# Reading a minibinder's interface with the Obg OCT domain

Our target was the OCT domain of the GTPase Obg from Thermoanaerobacter sp.

Target sequence: TPPEEEETLNIEVKDNTYYLSGTKIDKLLKRVNLQDEHSLRYFEMLLRKSGVIDALKEKGFKSGDTINVRDFEFEYYE

Starting binder sequence: SPASNFEVDVVDADGNVHTATTVKELRKYLKAKGRHFYRYRDKNGEIRWYSARRLVKVLFEDGKITEEELKELQ

In silico complex, binder last:
Amino acid sequence: TPPEEEETLNIEVKDNTYYLSGTKIDKLLKRVNLQDEHSLRYFEMLLRKSGVIDALKEKGFKSGDTINVRDFEFEYYE
Amino acid sequence: SPASNFEVDVVDADGNVHTATTVKELRKYLKAKGRHFYRYRDKNGEIRWYSARRLVKVLFEDGKITEEELKELQ
């Protein structure tokens, strides 16, 4: 599988909230509507499969911590 | 209104939009089947969309609900 070209993933942590941004996140968001339950579950699966959850764990993320993506915040459980 | 310390817009699982201004109204949506999403302006003036659990925590942090109500709504 070819590597992602020029994709970026930014993670900023504040008060146990993990703020995700970057082109990697932008591409995933084009495939979902976060205000829809089915789409949020799908987005969570994409975060797992793309390695974003693993990257969050490297920065201290634990099940139940809050993820922020743009103007949306939700708790993520494994 | 004198009984309300907050205003939350609710999008229910069917896509219908409502507004809740009391814990009693909010409880109705939080207990309903299906995932709902909540739009709320916090004490810093920032408007965000929240999952149910995050909304309840933010309302408590903003002083809009009591600790007892926090425990009840979770």

Every structure and every effect on binding that follows was predicted by computer, not measured.

## 1. p.Phe37Asn/p.Arg48Tyr

We began with p.Phe37Asn/p.Arg48Tyr, which scored level with the starting design. On binder strand 3, Phe37 had lain against target Gln35, Asp36, Glu37, Leu40 and Phe72. In a different pose, asparagine touched target Leu40 and Phe74 and hydrogen-bonded to the Glu75 backbone. On strand 4, Tyr48 gave up arginine's salt bridge to target Glu73 and rested on Asp71 and Phe72. Neither mutation was kept.

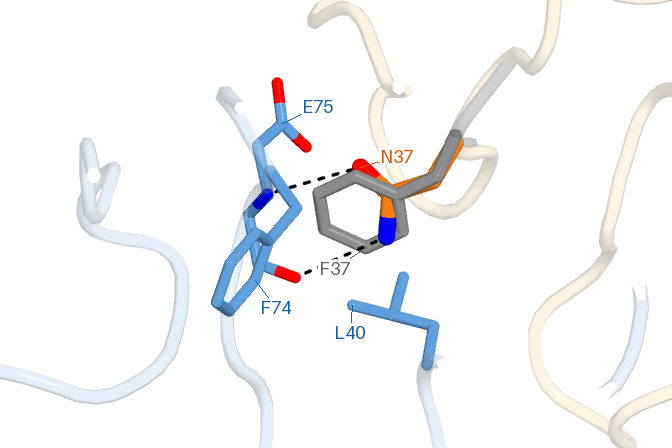
The p.Phe37Asn site with the old binder laid onto the new pose, showing the old side chain in gray, the new in orange, and target Leu40, Phe74 and Glu75 in blue. Throughout, dashed lines are the polar contacts of just the one model drawn; the text counts only contacts that most of the models share.

## 2. p.Ser51Ala

Next, p.Ser51Ala tied with the start and was set aside. In this binder loop, both residues touched target Phe74 and made a backbone hydrogen bond with Glu73, a bond that needs no serine hydroxyl.

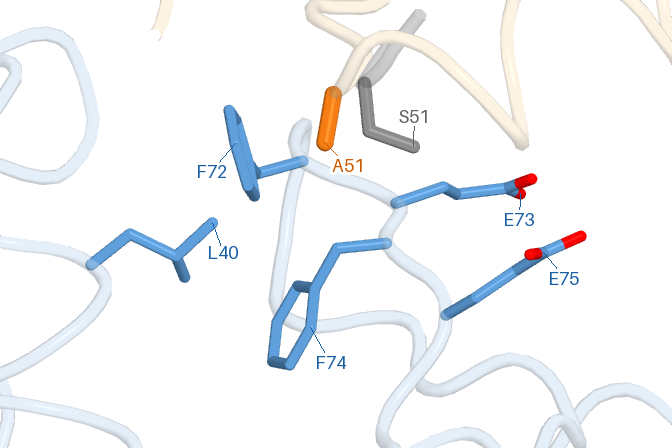
The p.Ser51Ala site with target Phe72, Glu73, Phe74 and Glu75.

## 3. p.Tyr38Phe

With p.Tyr38Phe, the design probably scored below the start. Binder Tyr38, on strand 3, had no consistent target partner, yet removing its hydroxyl left the pose uncertain. The contacts offered no explanation.

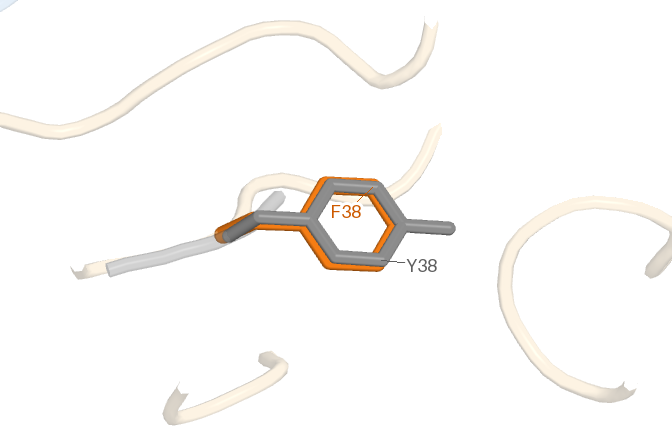
The p.Tyr38Phe site, with no target residue close enough to draw.

## 4. p.Trp49Leu

The mutation p.Trp49Leu scored about the same as the start, which stayed in place. Leucine, on binder strand 4, lost tryptophan's contact with target Gln35 but preserved the packing against Phe72 and the backbone bonds with Asp71 and Glu73. Apparently a smaller hydrophobic side chain sufficed.

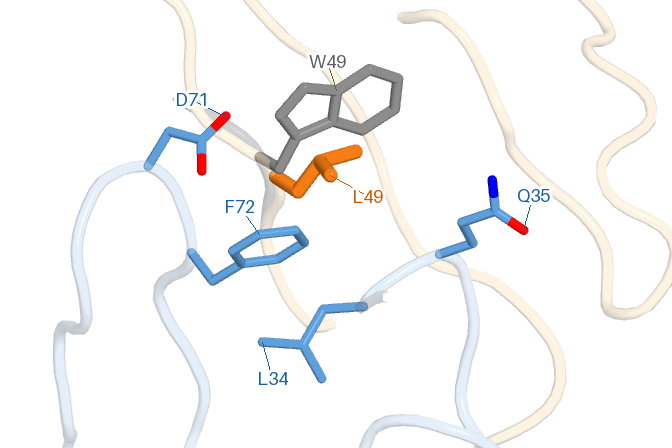
The p.Trp49Leu site with target Leu34, Gln35, Asp71 and Phe72.

## 5. p.Arg35His/p.Arg54Ala

Together, p.Arg35His/p.Arg54Ala scored below the start. The binder's loop residue Arg35 had touched target Glu37 and Leu40, while its Arg54, on helix 2, had formed a salt bridge with target Glu73. Without them, no reliable pose emerged, and either loss could have been responsible.

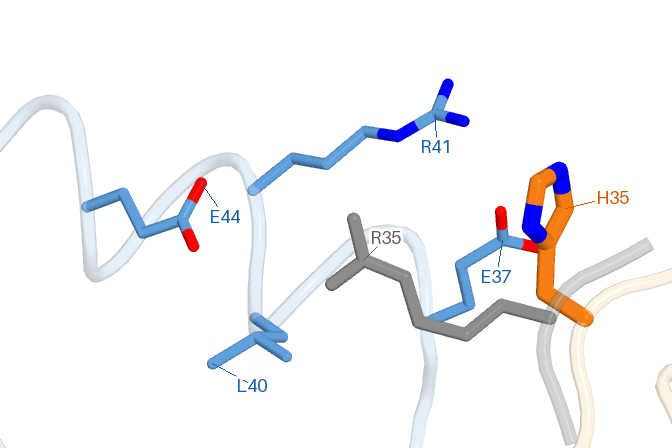
The p.Arg35His site with target Glu37, Leu40, Arg41 and Glu44.

## 6. p.Trp49Tyr/p.Ser51Tyr

The pair p.Trp49Tyr/p.Ser51Tyr also scored below the start, with its placement unresolved. Both binder positions had made backbone bonds with target Glu73. A ring replacing the small serine may have crowded that pairing, although this design could not separate the two mutations.

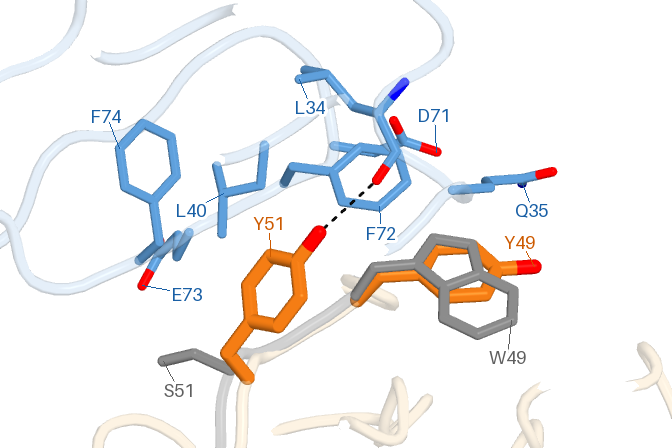
The p.Trp49Tyr/p.Ser51Tyr sites with target Leu40, Phe72, Glu73 and Phe74.

## 7. p.Ala32Glu

Then came p.Ala32Glu, which scored above the start and became the best design so far. Neither residue at this binder loop position steadily touched the target, but the pose shifted. Binder Val17 reached target Glu37, binder Arg35 and Phe37 engaged target Arg41, and binder Arg48 lost its salt bridge. The added charge presumably acted indirectly.

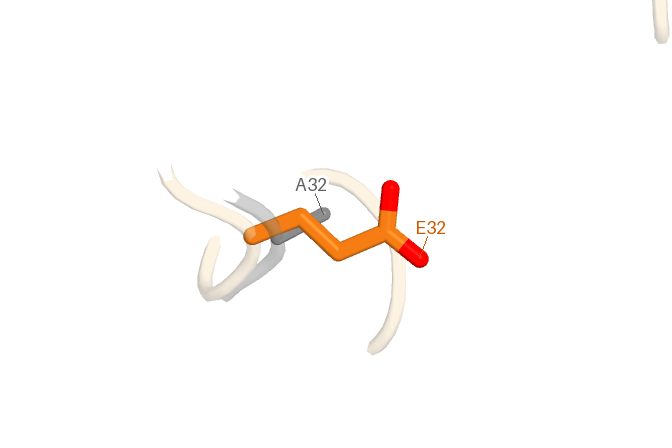
The p.Ala32Glu site, old binder laid onto the new pose, with no target residue near enough to draw.

## 8. p.Arg35Tyr/p.Phe37Tyr

Built on the Glu32 binder, p.Arg35Tyr/p.Phe37Tyr scored below it. Binder Arg35 had formed a salt bridge with target Glu44, whereas tyrosine only grazed target Tyr77. Binder Tyr37 retained most of phenylalanine's packing and hydrogen-bonded to target Glu44. Farther away, a backbone bond and a salt bridge to target Glu73 disappeared, so the cost may have spread along the interface.

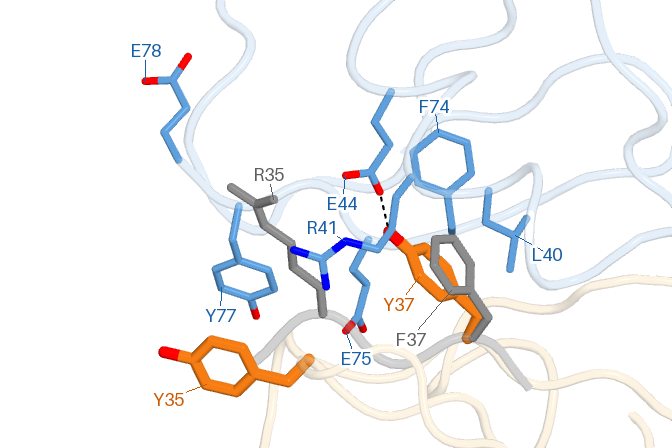
The p.Arg35Tyr/p.Phe37Tyr sites with target Leu40, Arg41, Glu44, Phe74 and Tyr77.

## 9. p.Phe37Gln

A single mutation, p.Phe37Gln, scored far below the best design so far. The binder's ring had nestled among target Leu40, Arg41, Glu44 and Phe74, and glutamine gave no dependable pose. A flexible polar side chain probably covered that patch poorly. Asparagine had been tolerated earlier, but in another pose and alongside a second mutation.

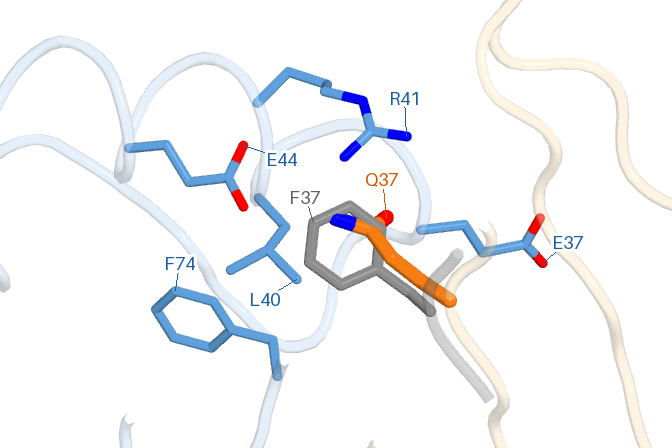
The p.Phe37Gln site with target Leu40, Arg41, Glu44 and Phe74.

## 10. p.Arg35Tyr

On its own, p.Arg35Tyr scored below the best design so far. Arginine had offered a backbone bond to target Arg41 and a salt bridge to Glu44, while tyrosine found no lasting contact and the binder sat differently. Those interactions seemed to outweigh any repulsion between the two arginines.

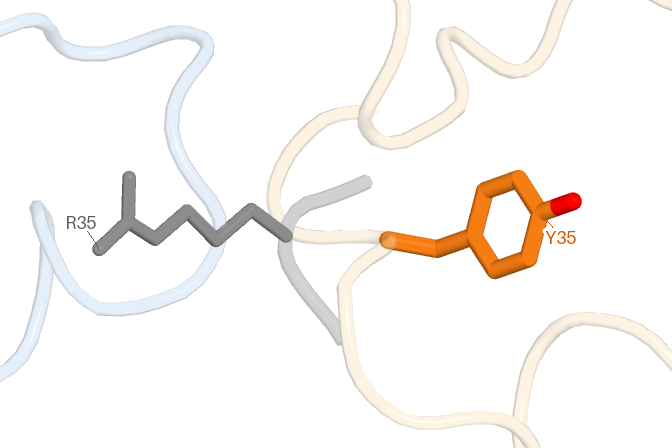
The p.Arg35Tyr site, old binder laid onto the new pose, with no target residue within drawing range.

## 11. p.Trp49Met/p.Ala52Lys

The design carrying p.Trp49Met/p.Ala52Lys scored below the best design so far. Binder Trp49 had covered target Glu37, Leu40 and Phe72, and the backbone of binder Ala52, on helix 2, had bonded to target Glu75. Two flexible replacements left the pose in doubt, perhaps through lost ring packing, perhaps through crowding.

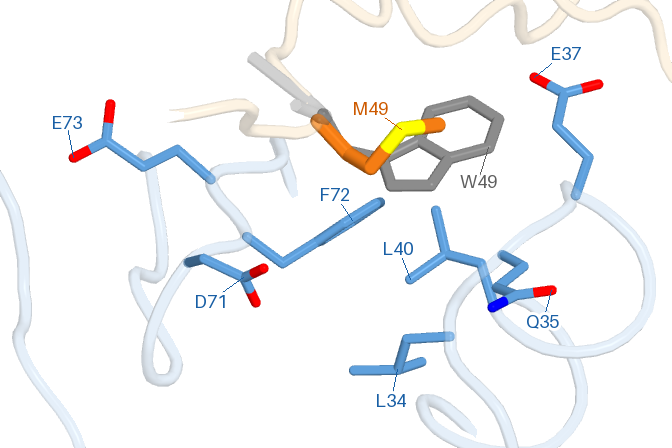
The p.Trp49Met site with target Leu34, Glu37, Leu40 and Phe72.

## 12. p.Trp49Tyr

Taken alone, p.Trp49Tyr scored above the best design so far and was carried forward with Glu32. Tyrosine gave up tryptophan's hydrogen bond to the target's Leu34 backbone and its contact with Glu37, but held on to Leu40, Phe72 and the Glu73 pairing. Binder Val11 now reached target Leu40, suggesting that the smaller ring let its neighbors settle closer.

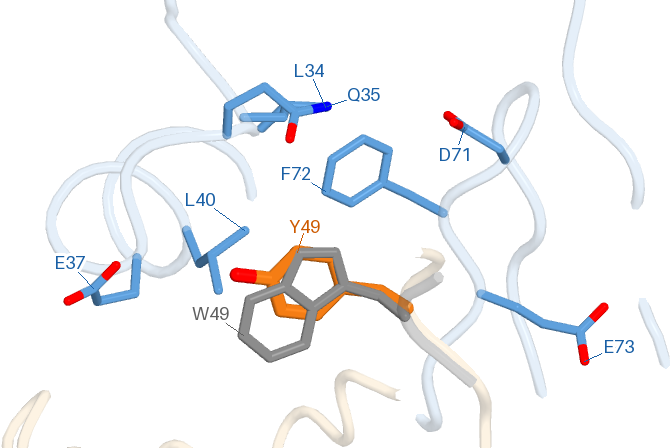
The p.Trp49Tyr site with target Leu34, Leu40, Phe72 and Glu73.

## 13. p.Tyr49Glu/p.Arg54Tyr

With p.Tyr49Glu/p.Arg54Tyr, the design scored far below the best design so far and had no trustworthy pose. One mutation put a charge where a ring had met target Leu40 and Phe72. The other removed a hydrogen bond to target Tyr19 and a salt bridge to Glu73. Either was plausibly costly.

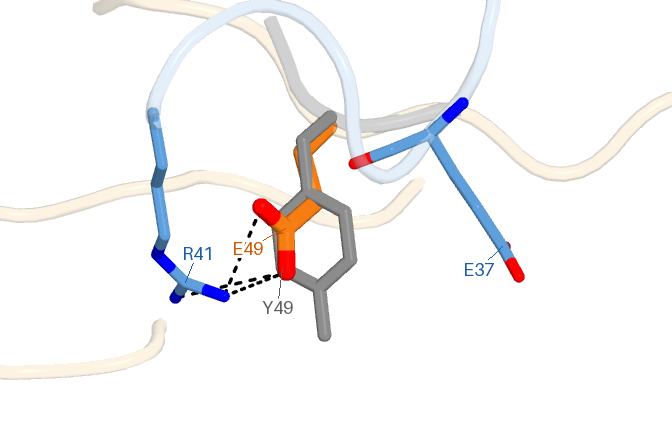
The p.Tyr49Glu site, old binder laid onto the new pose, with target Glu37 and Arg41.

## 14. p.Glu32Leu/p.Tyr49Trp

The combination p.Glu32Leu/p.Tyr49Trp scored below the best design so far. Tryptophan recovered its bond to target Leu34, while binder Leu32, like glutamate, had no steady partner. This agreed with the preference for tyrosine in design 12, though losing the glutamate may also have mattered.

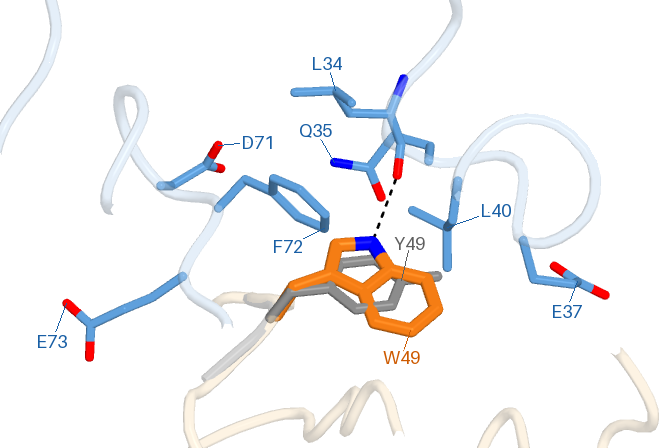
The p.Tyr49Trp site with target Leu34, Glu37, Leu40 and Phe72.

## 15. p.Arg39Tyr

What about p.Arg39Tyr? It scored far below the best design so far. From binder strand 3, Arg39 had formed a salt bridge with target Glu37. Neutral tyrosine could not replace it, and the binder had no clear placement, so that charge pair was probably an anchor.

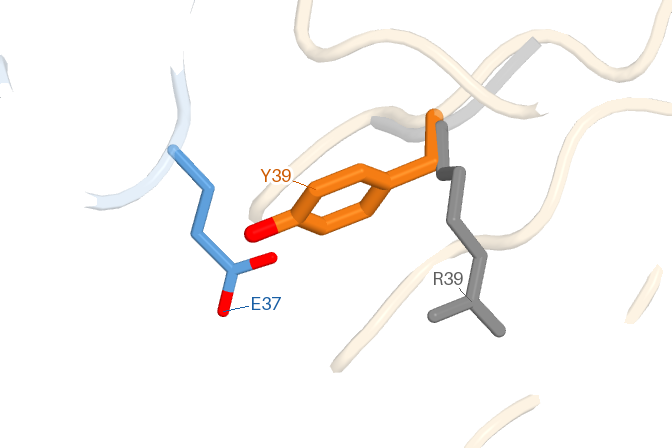
The p.Arg39Tyr site, old binder laid onto the new pose, with target Glu37.

## 16. p.Phe37Tyr

By itself, p.Phe37Tyr scored on a par with the best design so far and was not kept. The ring still lay against target Leu40 and Phe74, losing Arg41 while hydrogen-bonding to Glu44. Together with design 10, this pointed to binder position 35 as the likelier trouble in design 8.

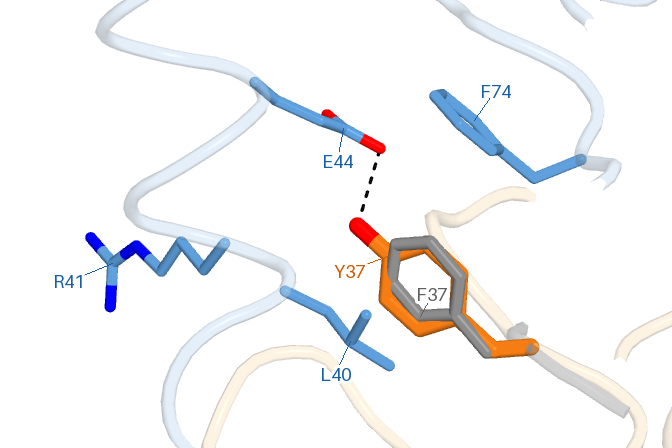
The p.Phe37Tyr site with target Leu40, Arg41, Glu44 and Phe74.

## 17. p.Ala52Arg

Back on helix 2, p.Ala52Arg scored below the best design so far. You might have expected arginine to pair with target Glu75. Instead, it made no stable contact, and alanine's backbone bond to that residue vanished. As the pose shifted, binder Val11 and Val17 also lost their packing.

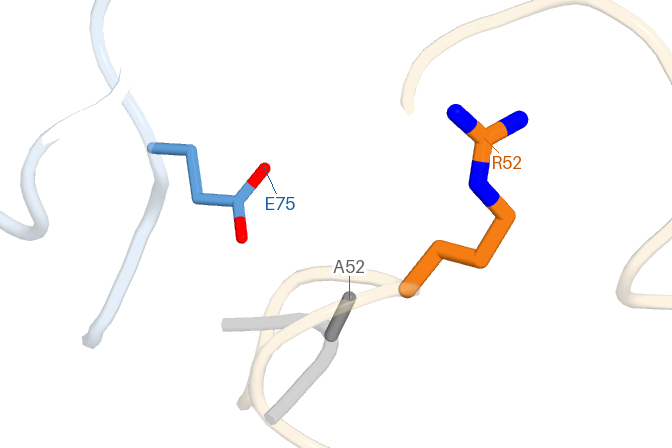
The p.Ala52Arg site with target Glu75.

## 18. p.Tyr38Phe/p.Ser51Ala

The pair p.Tyr38Phe/p.Ser51Ala scored above the best design so far, and both mutations were kept. Binder Phe38, like tyrosine, had no steady target contact. Binder Ala51 lost serine's side-chain bond to target Glu73 but preserved the backbone pairing and added packing against Thr66 and Glu75. Neither mutation had helped the start alone, so the gain may have required their combination or the mutations already adopted.

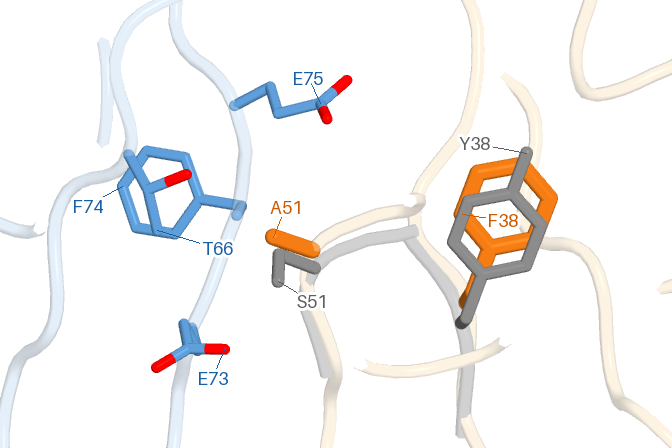
The p.Tyr38Phe/p.Ser51Ala sites with target Thr66, Glu73, Phe74 and Glu75.

## 19. p.Asp14His/p.Arg54His

On that background, p.Asp14His/p.Arg54His scored far below the best design so far. The binder's loop residue Asp14 had made a backbone bond to target His38, and its Arg54 had held target Tyr19 and Glu73. No convincing pose remained. Histidine, shorter and mostly neutral, was probably a poor substitute for arginine, though either mutation could have contributed.

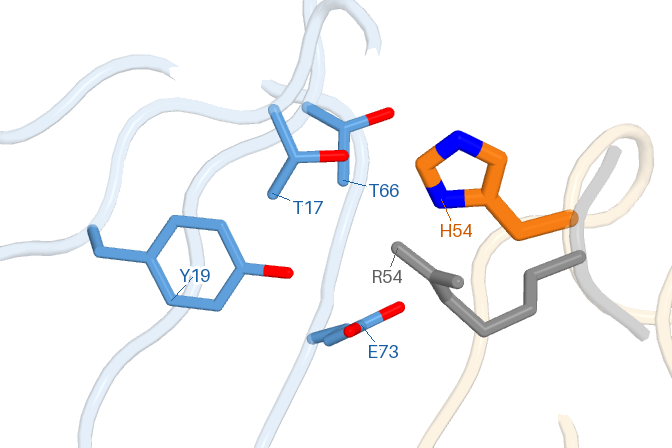
The p.Arg54His site with target Thr17, Tyr19, Thr66 and Glu73.

## What the predictions favored

The best overall was design 18, which carried p.Ala32Glu/p.Tyr38Phe/p.Trp49Tyr/p.Ser51Ala. It scored far above the start, and its interface was predicted with moderate confidence.

Final binder sequence: SPASNFEVDVVDADGNVHTATTVKELRKYLKEKGRHFFRYRDKNGEIRYYAARRLVKVLFEDGKITEEELKELQ

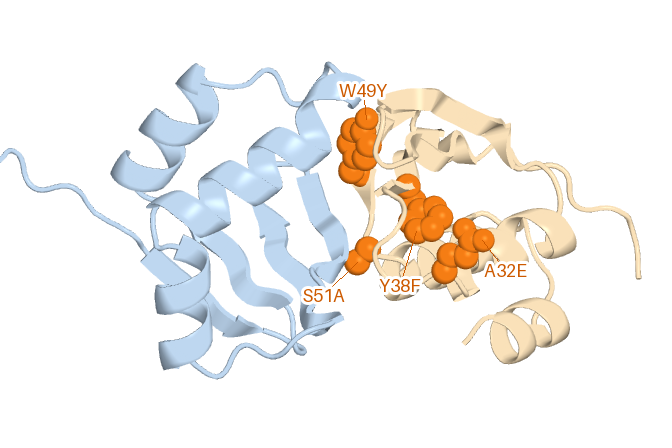
The whole final complex, with the target in pale blue, the binder in pale orange and side chains that differ from the start as orange spheres.

So what did this target want? The predictions favored backbone pairing between binder residues 49 to 51 and target Glu73, with hydrophobic cover beside it. Tyrosine did best at binder position 49, against target Leu40 and Phe72. Phenylalanine or tyrosine suited binder position 37, against target Leu40 and Phe74, and small residues suited binder positions 51 and 52.

Around that core, they favored arginines: binder Arg39 facing target Glu37, binder Arg35 beside target Arg41 and Glu44, and binder Arg54 facing target Glu73, although Arg54 was never mutated alone. The best binder also carried Glu32 and Phe38, neither steadily touching the target. The changes they discouraged were removing those arginines, adding bulk at binder positions 51 and 52, and, in this pose, exchanging the binder's rings at 37 and 49 for flexible polar or charged side chains.